Q: What chemical problem does this site on the quinol monooxygenase YgiN, from Pseudoduganella, pose for a nanobody?

A: It mixes greasy and charged surfaces. Helices present leucines close to glutamates, while a neighboring strand offers backbone hydrogen bonds amid nonpolar and basic side chains. A binder must cover the nonpolar parts without stranding polar groups. All structures and binding outcomes here are computed, not measured.

Q: These are the starting sequences, each numbered sequentially rather than by an antibody scheme.

Target: MIAISARITLAPEFTAAFGQAAAAIIAPTREESGCNYYVFGRDIEDANVILISEEWASEEALLDHLKSAHITDFLKKTQAMKMLGLEVKKYRVSSVGGMDS

Nanobody: QVQLQESGGGLVAAGGSLRLSCAASGNIDRILAMGWYRQAPGKERELVASIYLKVYTTYADSVKGRFTISRDNAKNTVYLAMASLKPEDTAVYYCAALSFDTDSVSLSDPRSYDYWGQGTQVTVSS

Folding the sequences together gives this model.
Amino acid sequence: MIAISARITLAPEFTAAFGQAAAAIIAPTREESGCNYYVFGRDIEDANVILISEEWASEEALLDHLKSAHITDFLKKTQAMKMLGLEVKKYRVSSVGGMDS
Amino acid sequence: QVQLQESGGGLVAAGGSLRLSCAASGNIDRILAMGWYRQAPGKERELVASIYLKVYTTYADSVKGRFTISRDNAKNTVYLAMASLKPEDTAVYYCAALSFDTDSVSLSDPRSYDYWGQGTQVTVSS
Repeated sequence: MIAISARITLAPEFTAAFGQAAAAIIAPTREESGCNYYVFGRDIEDANVILISEEWASEEALLDHLKSAHITDFLKKTQAMKMLGLEVKKYRVSSVGGMDS
Repeated sequence: QVQLQESGGGLVAAGGSLRLSCAASGNIDRILAMGWYRQAPGKERELVASIYLKVYTTYADSVKGRFTISRDNAKNTVYLAMASLKPEDTAVYYCAALSFDTDSVSLSDPRSYDYWGQGTQVTVSS
């Protein structure tokens, strides 16, 4: 399994537009084979920071996601939006369980 | 593996222009970012410009408005168009690529980049 943690800092004038474009990819992404978890959130301490949490069944599922039509459209819509920072971490995970398991 | 082939460096007068090219070949389907770093004598290697996911560009503050990074997706080639060159831009310029296989992605941290070109010298005379 693959977990993704991303932190994107946007120029303030793009934060609302980026969020609107991101909202359009949530449902299609959650319908992809191998998408276990997919959430965009706002950093409560900095409104210009978007946090992304993802879980994918495999590296192949994640690579297919990056080539999908809805991600291709998202990239086209957001390409002119200025990013002030971008950090992404990929975790190779052997197991996932609840705190009560 | 990925191979990076750079070209376009050289000597240019202040105020002049150069265009660097970096062609990527090999197993390129897993490349998430490509970019340009530079290293002047006695200084650490620093990000100049990068393209993430083929579309998201970033620039060092010192080159904003003067340098433009672009990509030809059909040729898997990244360009750095350098205009209004200054003596301070004198450095060895390195093409770099960040692969999907990297566990951490920081476009400004050279340790995140798995593949590097040989470097090309850019010298700006005053």

How do they meet?

A: The nanobody's CDR2 lies against target L75, T78, Q79, M83 and L86. CDR3 reaches the helix carrying L62 and L63 and pairs with the strand at V88 and K90. Each mutant is compared with the incumbent, the best design so far.

Q: What does S106R do in CDR3?

A: Predicted affinity hardly moves, so serine stays. It only grazes target E87, whereas arginine packs against that residue, but without forming a salt bridge.

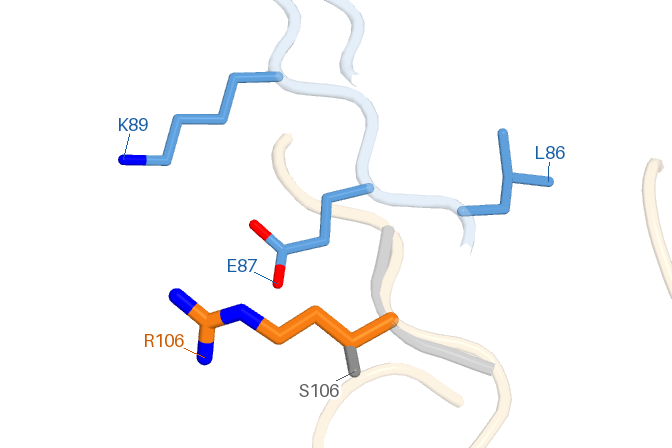
S106R near target L86, E87 and K89, with the old side chain gray, the new one orange and target residues blue. The close-ups each come from a single predicted structure, whose polar contacts are dashed; some don't hold up in repeat predictions, and the text doesn't count them.

Q: And its neighbor, V105F?

A: This is predicted to improve binding and becomes the incumbent. Valine packs against target V88 and pairs with its backbone. Phenylalanine touches both V88 and K90, and the backbone pairing moves to K90. The ring probably benefits from covering the lysine's hydrocarbon stem.

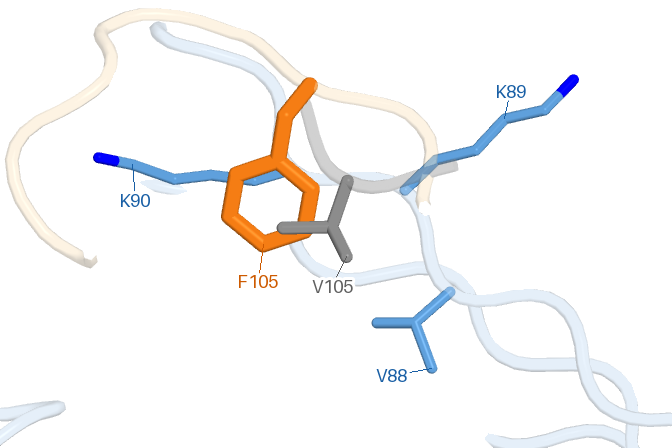
V105F with target V88, K89 and K90, the old binder overlaid on the new pose.

Q: What about F105N?

A: It is expected to hurt, so phenylalanine remains. Asparagine lies against target K89 and K90 and hydrogen-bonds to the K90 backbone, but leaves V88. A small amide seems a poor replacement for a broad nonpolar face, even with new contacts elsewhere.

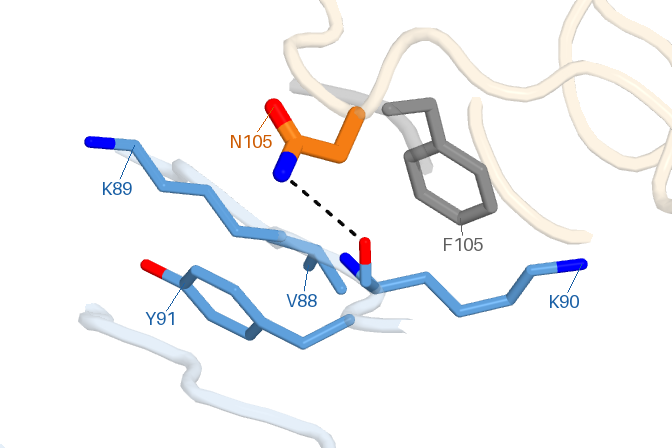
F105N beside target V88, K89, K90 and Y91.

Q: How does Y52L fare in CDR2?

A: The calculation is indifferent, and tyrosine stays. Its ring covers target L86 and V88, while leucine reaches only L86. That second contact appears dispensable.

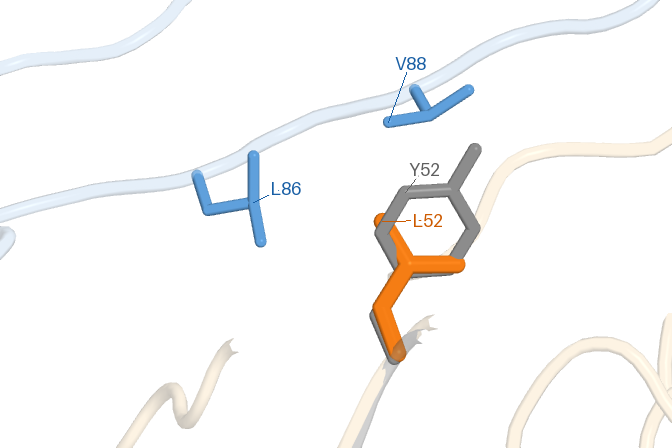
Y52L beside target L86 and V88.

Q: What happens with Y56F, in the same loop?

A: Predicted affinity falls, and the mutant is dropped. Tyrosine sits against target L75, T78 and M83 and hydrogen-bonds to T78. Phenylalanine keeps L75 and M83 and picks up Q79, but loses T78 altogether. The hydroxyl likely anchors the ring at this polar spot.

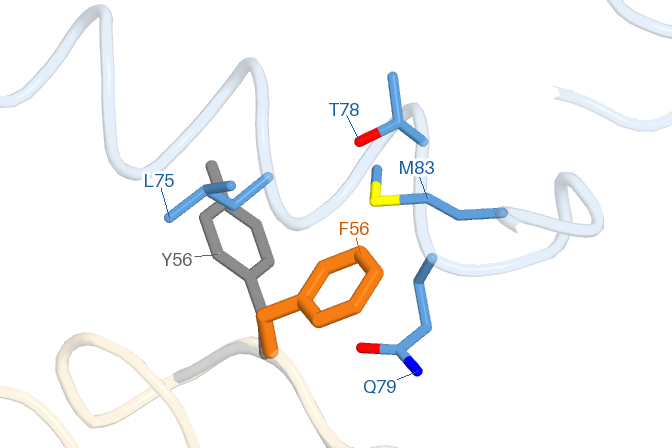
Y56F with target L75, T78, Q79 and M83, the old binder overlaid on the new pose.

Q: And L53V?

A: The calculation disfavors it, so leucine stays. The shorter valine touches target L66 instead of L75. Nearby, binder Y56 loses its hydrogen bond to T78 and binder V55 leaves Q79, suggesting that leucine's reach helps seat the whole loop.

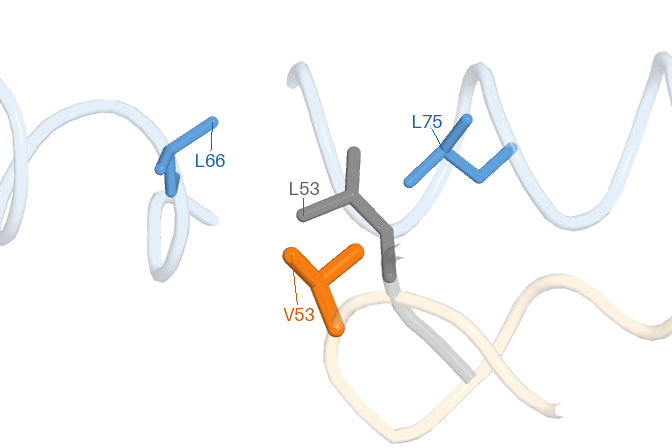
L53V beside target L66 and L75.

Q: What comes of Y52F/V55I/D101N/F105P, spanning CDR2 and CDR3?

A: Predicted affinity falls sharply, and none is kept. Binder F52 retains its contacts, I55 adds target L75, and N101 stays as peripheral as the aspartate. P105, however, loses the packing on target V88 and K90 and the backbone bond to K90. Proline, lacking a backbone NH, is a plausible cause, though no mutant isolates it.

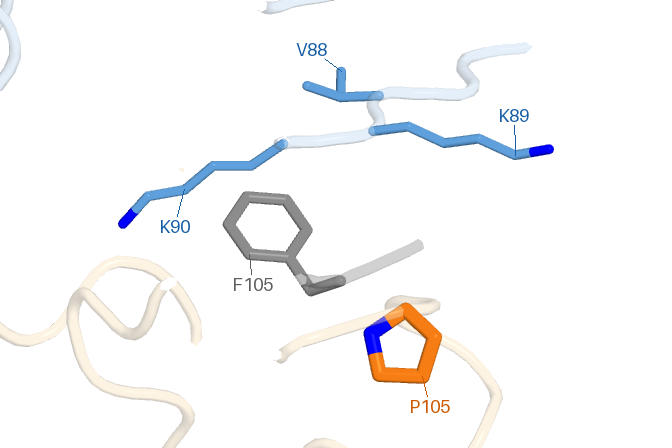
F105P beside target V88, K89 and K90.

Q: What about L107M in CDR3?

A: Predicted binding is about the same, and leucine remains. Both side chains cover target L86 and V88, with the same backbone-mediated bonds to E87 and V88. Another flexible nonpolar residue apparently serves equally well.

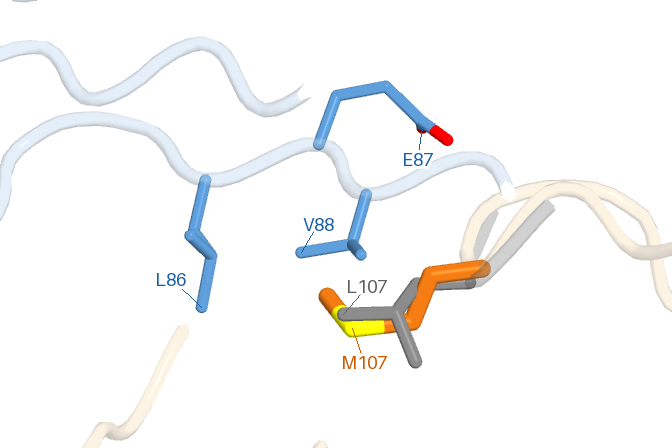
L107M beside target L86, E87 and V88.

Q: And F100Y/T102P/F105T/L107V, all in that loop?

A: This set is predicted to impair binding severely and is discarded. In the incumbent, binder F100 lies against target E59, L62, L63 and L66, while the other three positions engage the strand. The mutant has no reliable docked arrangement, so its contacts cannot explain the result or single out a substitution.

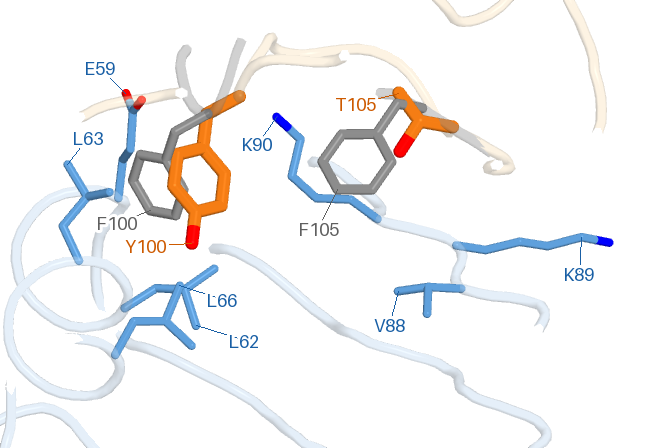
F100Y and F105T with target E59, L62, L63, L66, V88, K89 and K90.

Q: What does D103G do in CDR3?

A: Predicted affinity rises, giving a new incumbent. Aspartate forms a salt bridge with target R92 but also sits near the like-charged E59. Glycine gives up both and makes a backbone hydrogen bond to K90, while binder F105 slips off V88. Relief of repulsion in this pose, or a freer backbone, may outweigh the lost bridge.

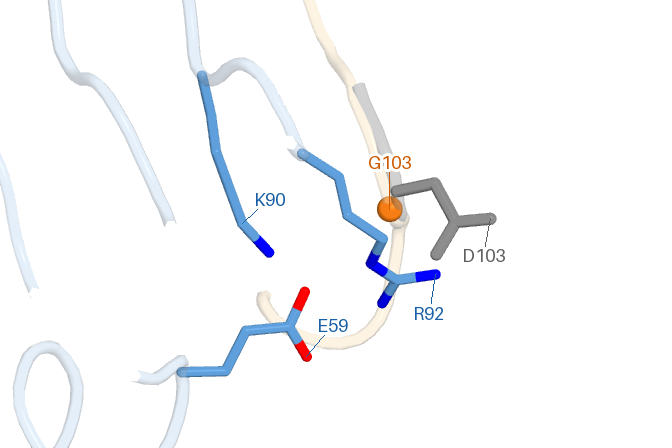
D103G near target E59, K90 and R92.

Q: How does L53V behave in this background?

A: It is expected to hurt badly and is rejected. Leucine rests on target L75, whereas valine scarcely reaches L66 or L75. The pose shifts, and binder Y56 again loses its bond to T78. Side-chain length seems important for holding CDR2 in place.

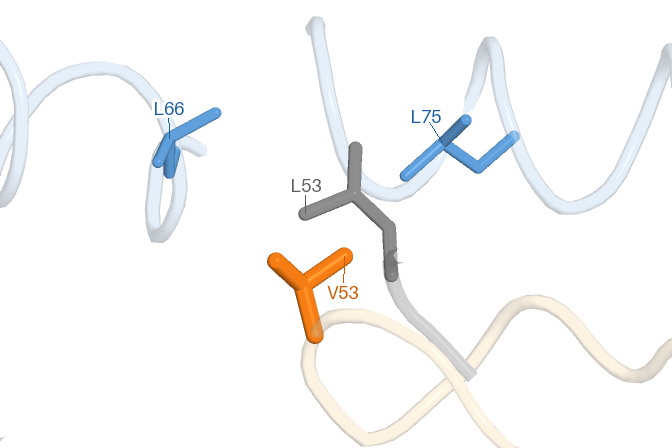
L53V with target L66 and L75.

Q: What about Y52F/F100I/G103D/S108N?

A: The calculation favors the combination, and all four enter the incumbent. Binder F52 keeps target L86 and V88. I100 keeps E59, L62, L63 and the backbone bond to K90 but releases L66, which binder L53 now covers. D103 regains the R92 salt bridge, this time without crowding E59. N108 trades serine's bonds with E87 for one to the L86 backbone. This mutant alone cannot apportion the credit.

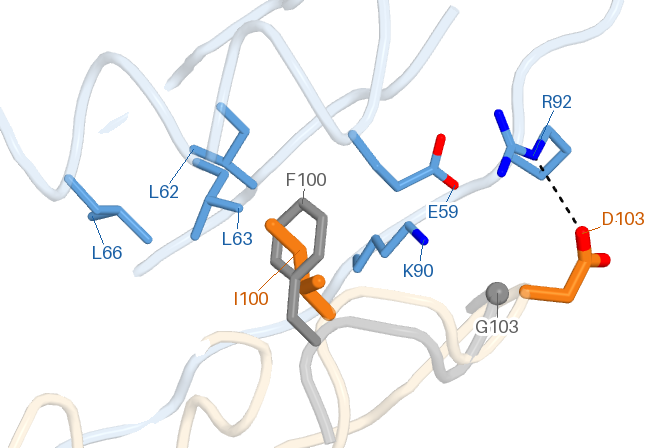
F100I and G103D with target E59, L62, L63, L66, K90 and R92.

Q: What if F52Y restores the hydroxyl?

A: It is expected neither to help nor to hurt, so phenylalanine stays. Either ring lies against target L86 and V88, and the hydroxyl adds no bond to the target.

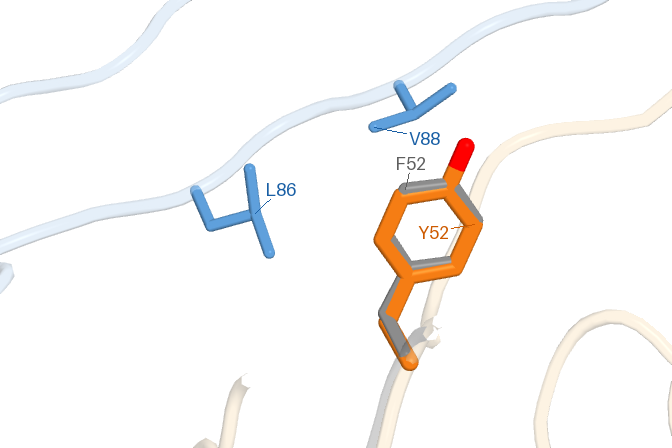
F52Y beside target L86 and V88.

Q: And L107V by itself?

A: Predicted affinity holds steady, and leucine is retained. Valine loses target L86 but still packs against V88 and pairs with its backbone. That pairing may matter more than side-chain size.

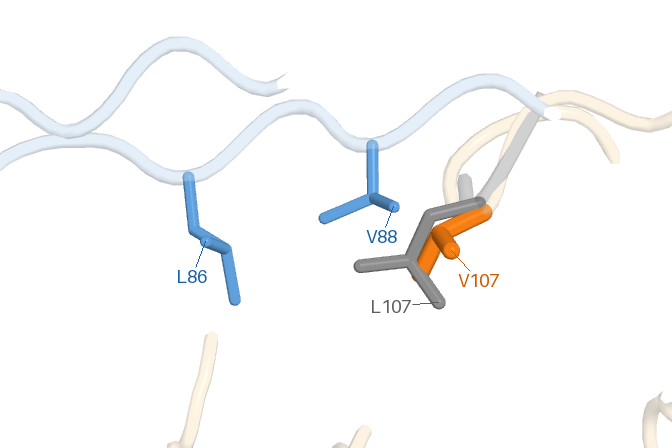
L107V beside target L86 and V88.

Q: What does D103G do in the present incumbent?

A: The prediction is essentially unchanged, so aspartate stays. Its packing and salt bridge with target R92 give way to a backbone pairing with the same residue. With no E59 repulsion to relieve, glycine perhaps has less to offer than before.

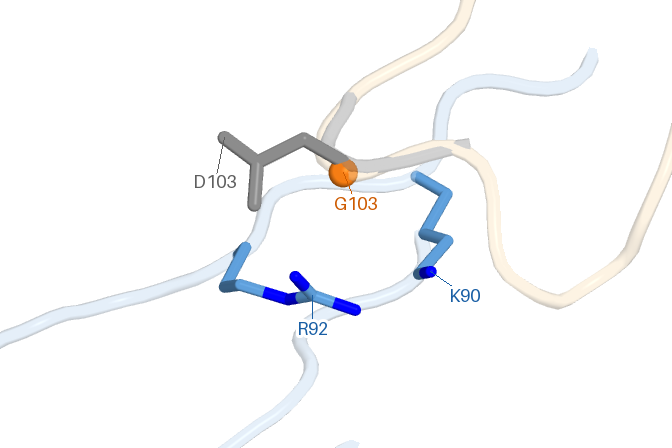
D103G near target K90 and R92.

Q: And D103A?

A: The calculation has no clear preference, leaving the incumbent in place. Alanine loses the salt bridge but touches target R92 and pairs with its backbone. The charge therefore looks optional.

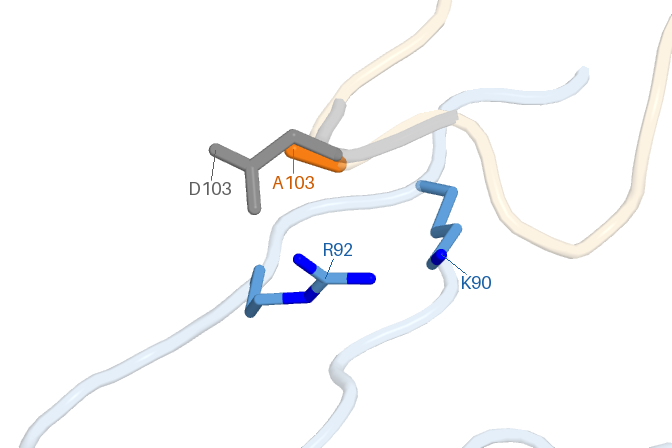
D103A near target K90 and R92.

Q: What about R30H in CDR1?

A: Predicted binding barely changes, and arginine remains. Histidine keeps the contact with target L63 but loses the salt bridge to E60. Binder D29 gains one with target K67, which may compensate.

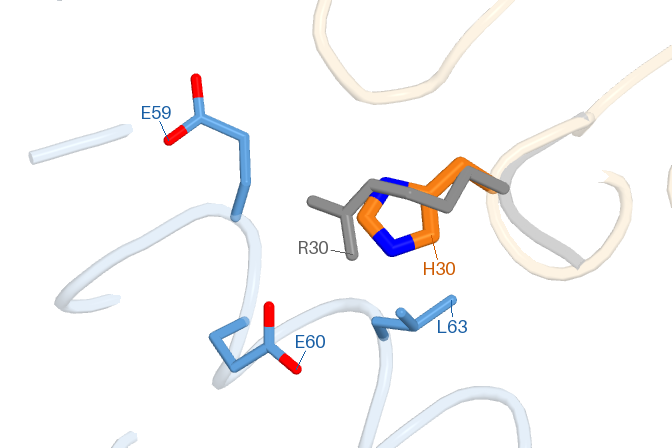
R30H near target E59, E60 and L63.

Q: Which design is best overall?

A: The one carrying Y52F/F100I/V105F/S108N, with aspartate back at 103. Its predicted binding is far better than the starting nanobody's, and its interface is modelled with confidence. Since reversing position 52 or 103 changes little, the gain from the combined mutant probably involves I100, N108 or both.

Its sequence is: QVQLQESGGGLVAAGGSLRLSCAASGNIDRILAMGWYRQAPGKERELVASIFLKVYTTYADSVKGRFTISRDNAKNTVYLAMASLKPEDTAVYYCAALSIDTDSFSLNDPRSYDYWGQGTQVTVSS

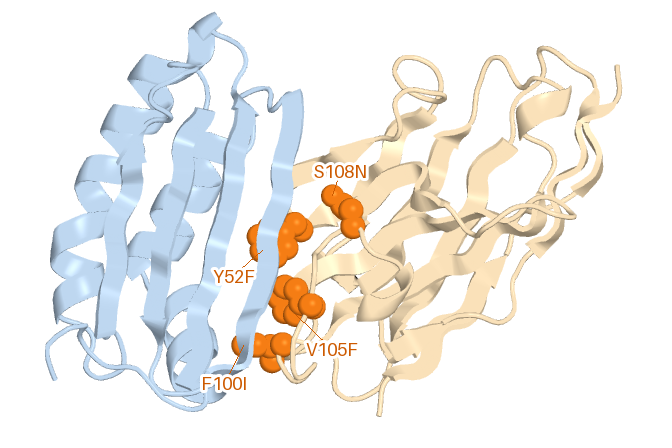
The final complex, with the target pale blue, the binder pale orange and side chains that differ from the start as orange spheres.

Q: What does this target want from a binder?

A: The predictions favor nonpolar coverage of the helices together with backbone pairing along the strand. In CDR2, they prefer leucine at 53, reaching target L66 and L75, and tyrosine at 56, hydrogen-bonding to T78. In CDR3, they favor phenylalanine at 105 against target K90. The best design also sets isoleucine at 100 against target L62 and L63, and asparagine at 108 against the L86 backbone, though neither is tested alone.

Binder positions 52 and 107 accept several largely nonpolar side chains near target L86 and V88, and the salt bridges from 30 and 103 appear replaceable. The calculations argue against shortening 53, removing the hydroxyl at 56 or putting a small polar residue at 105. More tentatively, they discourage prolines where CDR3 meets the strand, and an aspartate at 103 that crowds target E59.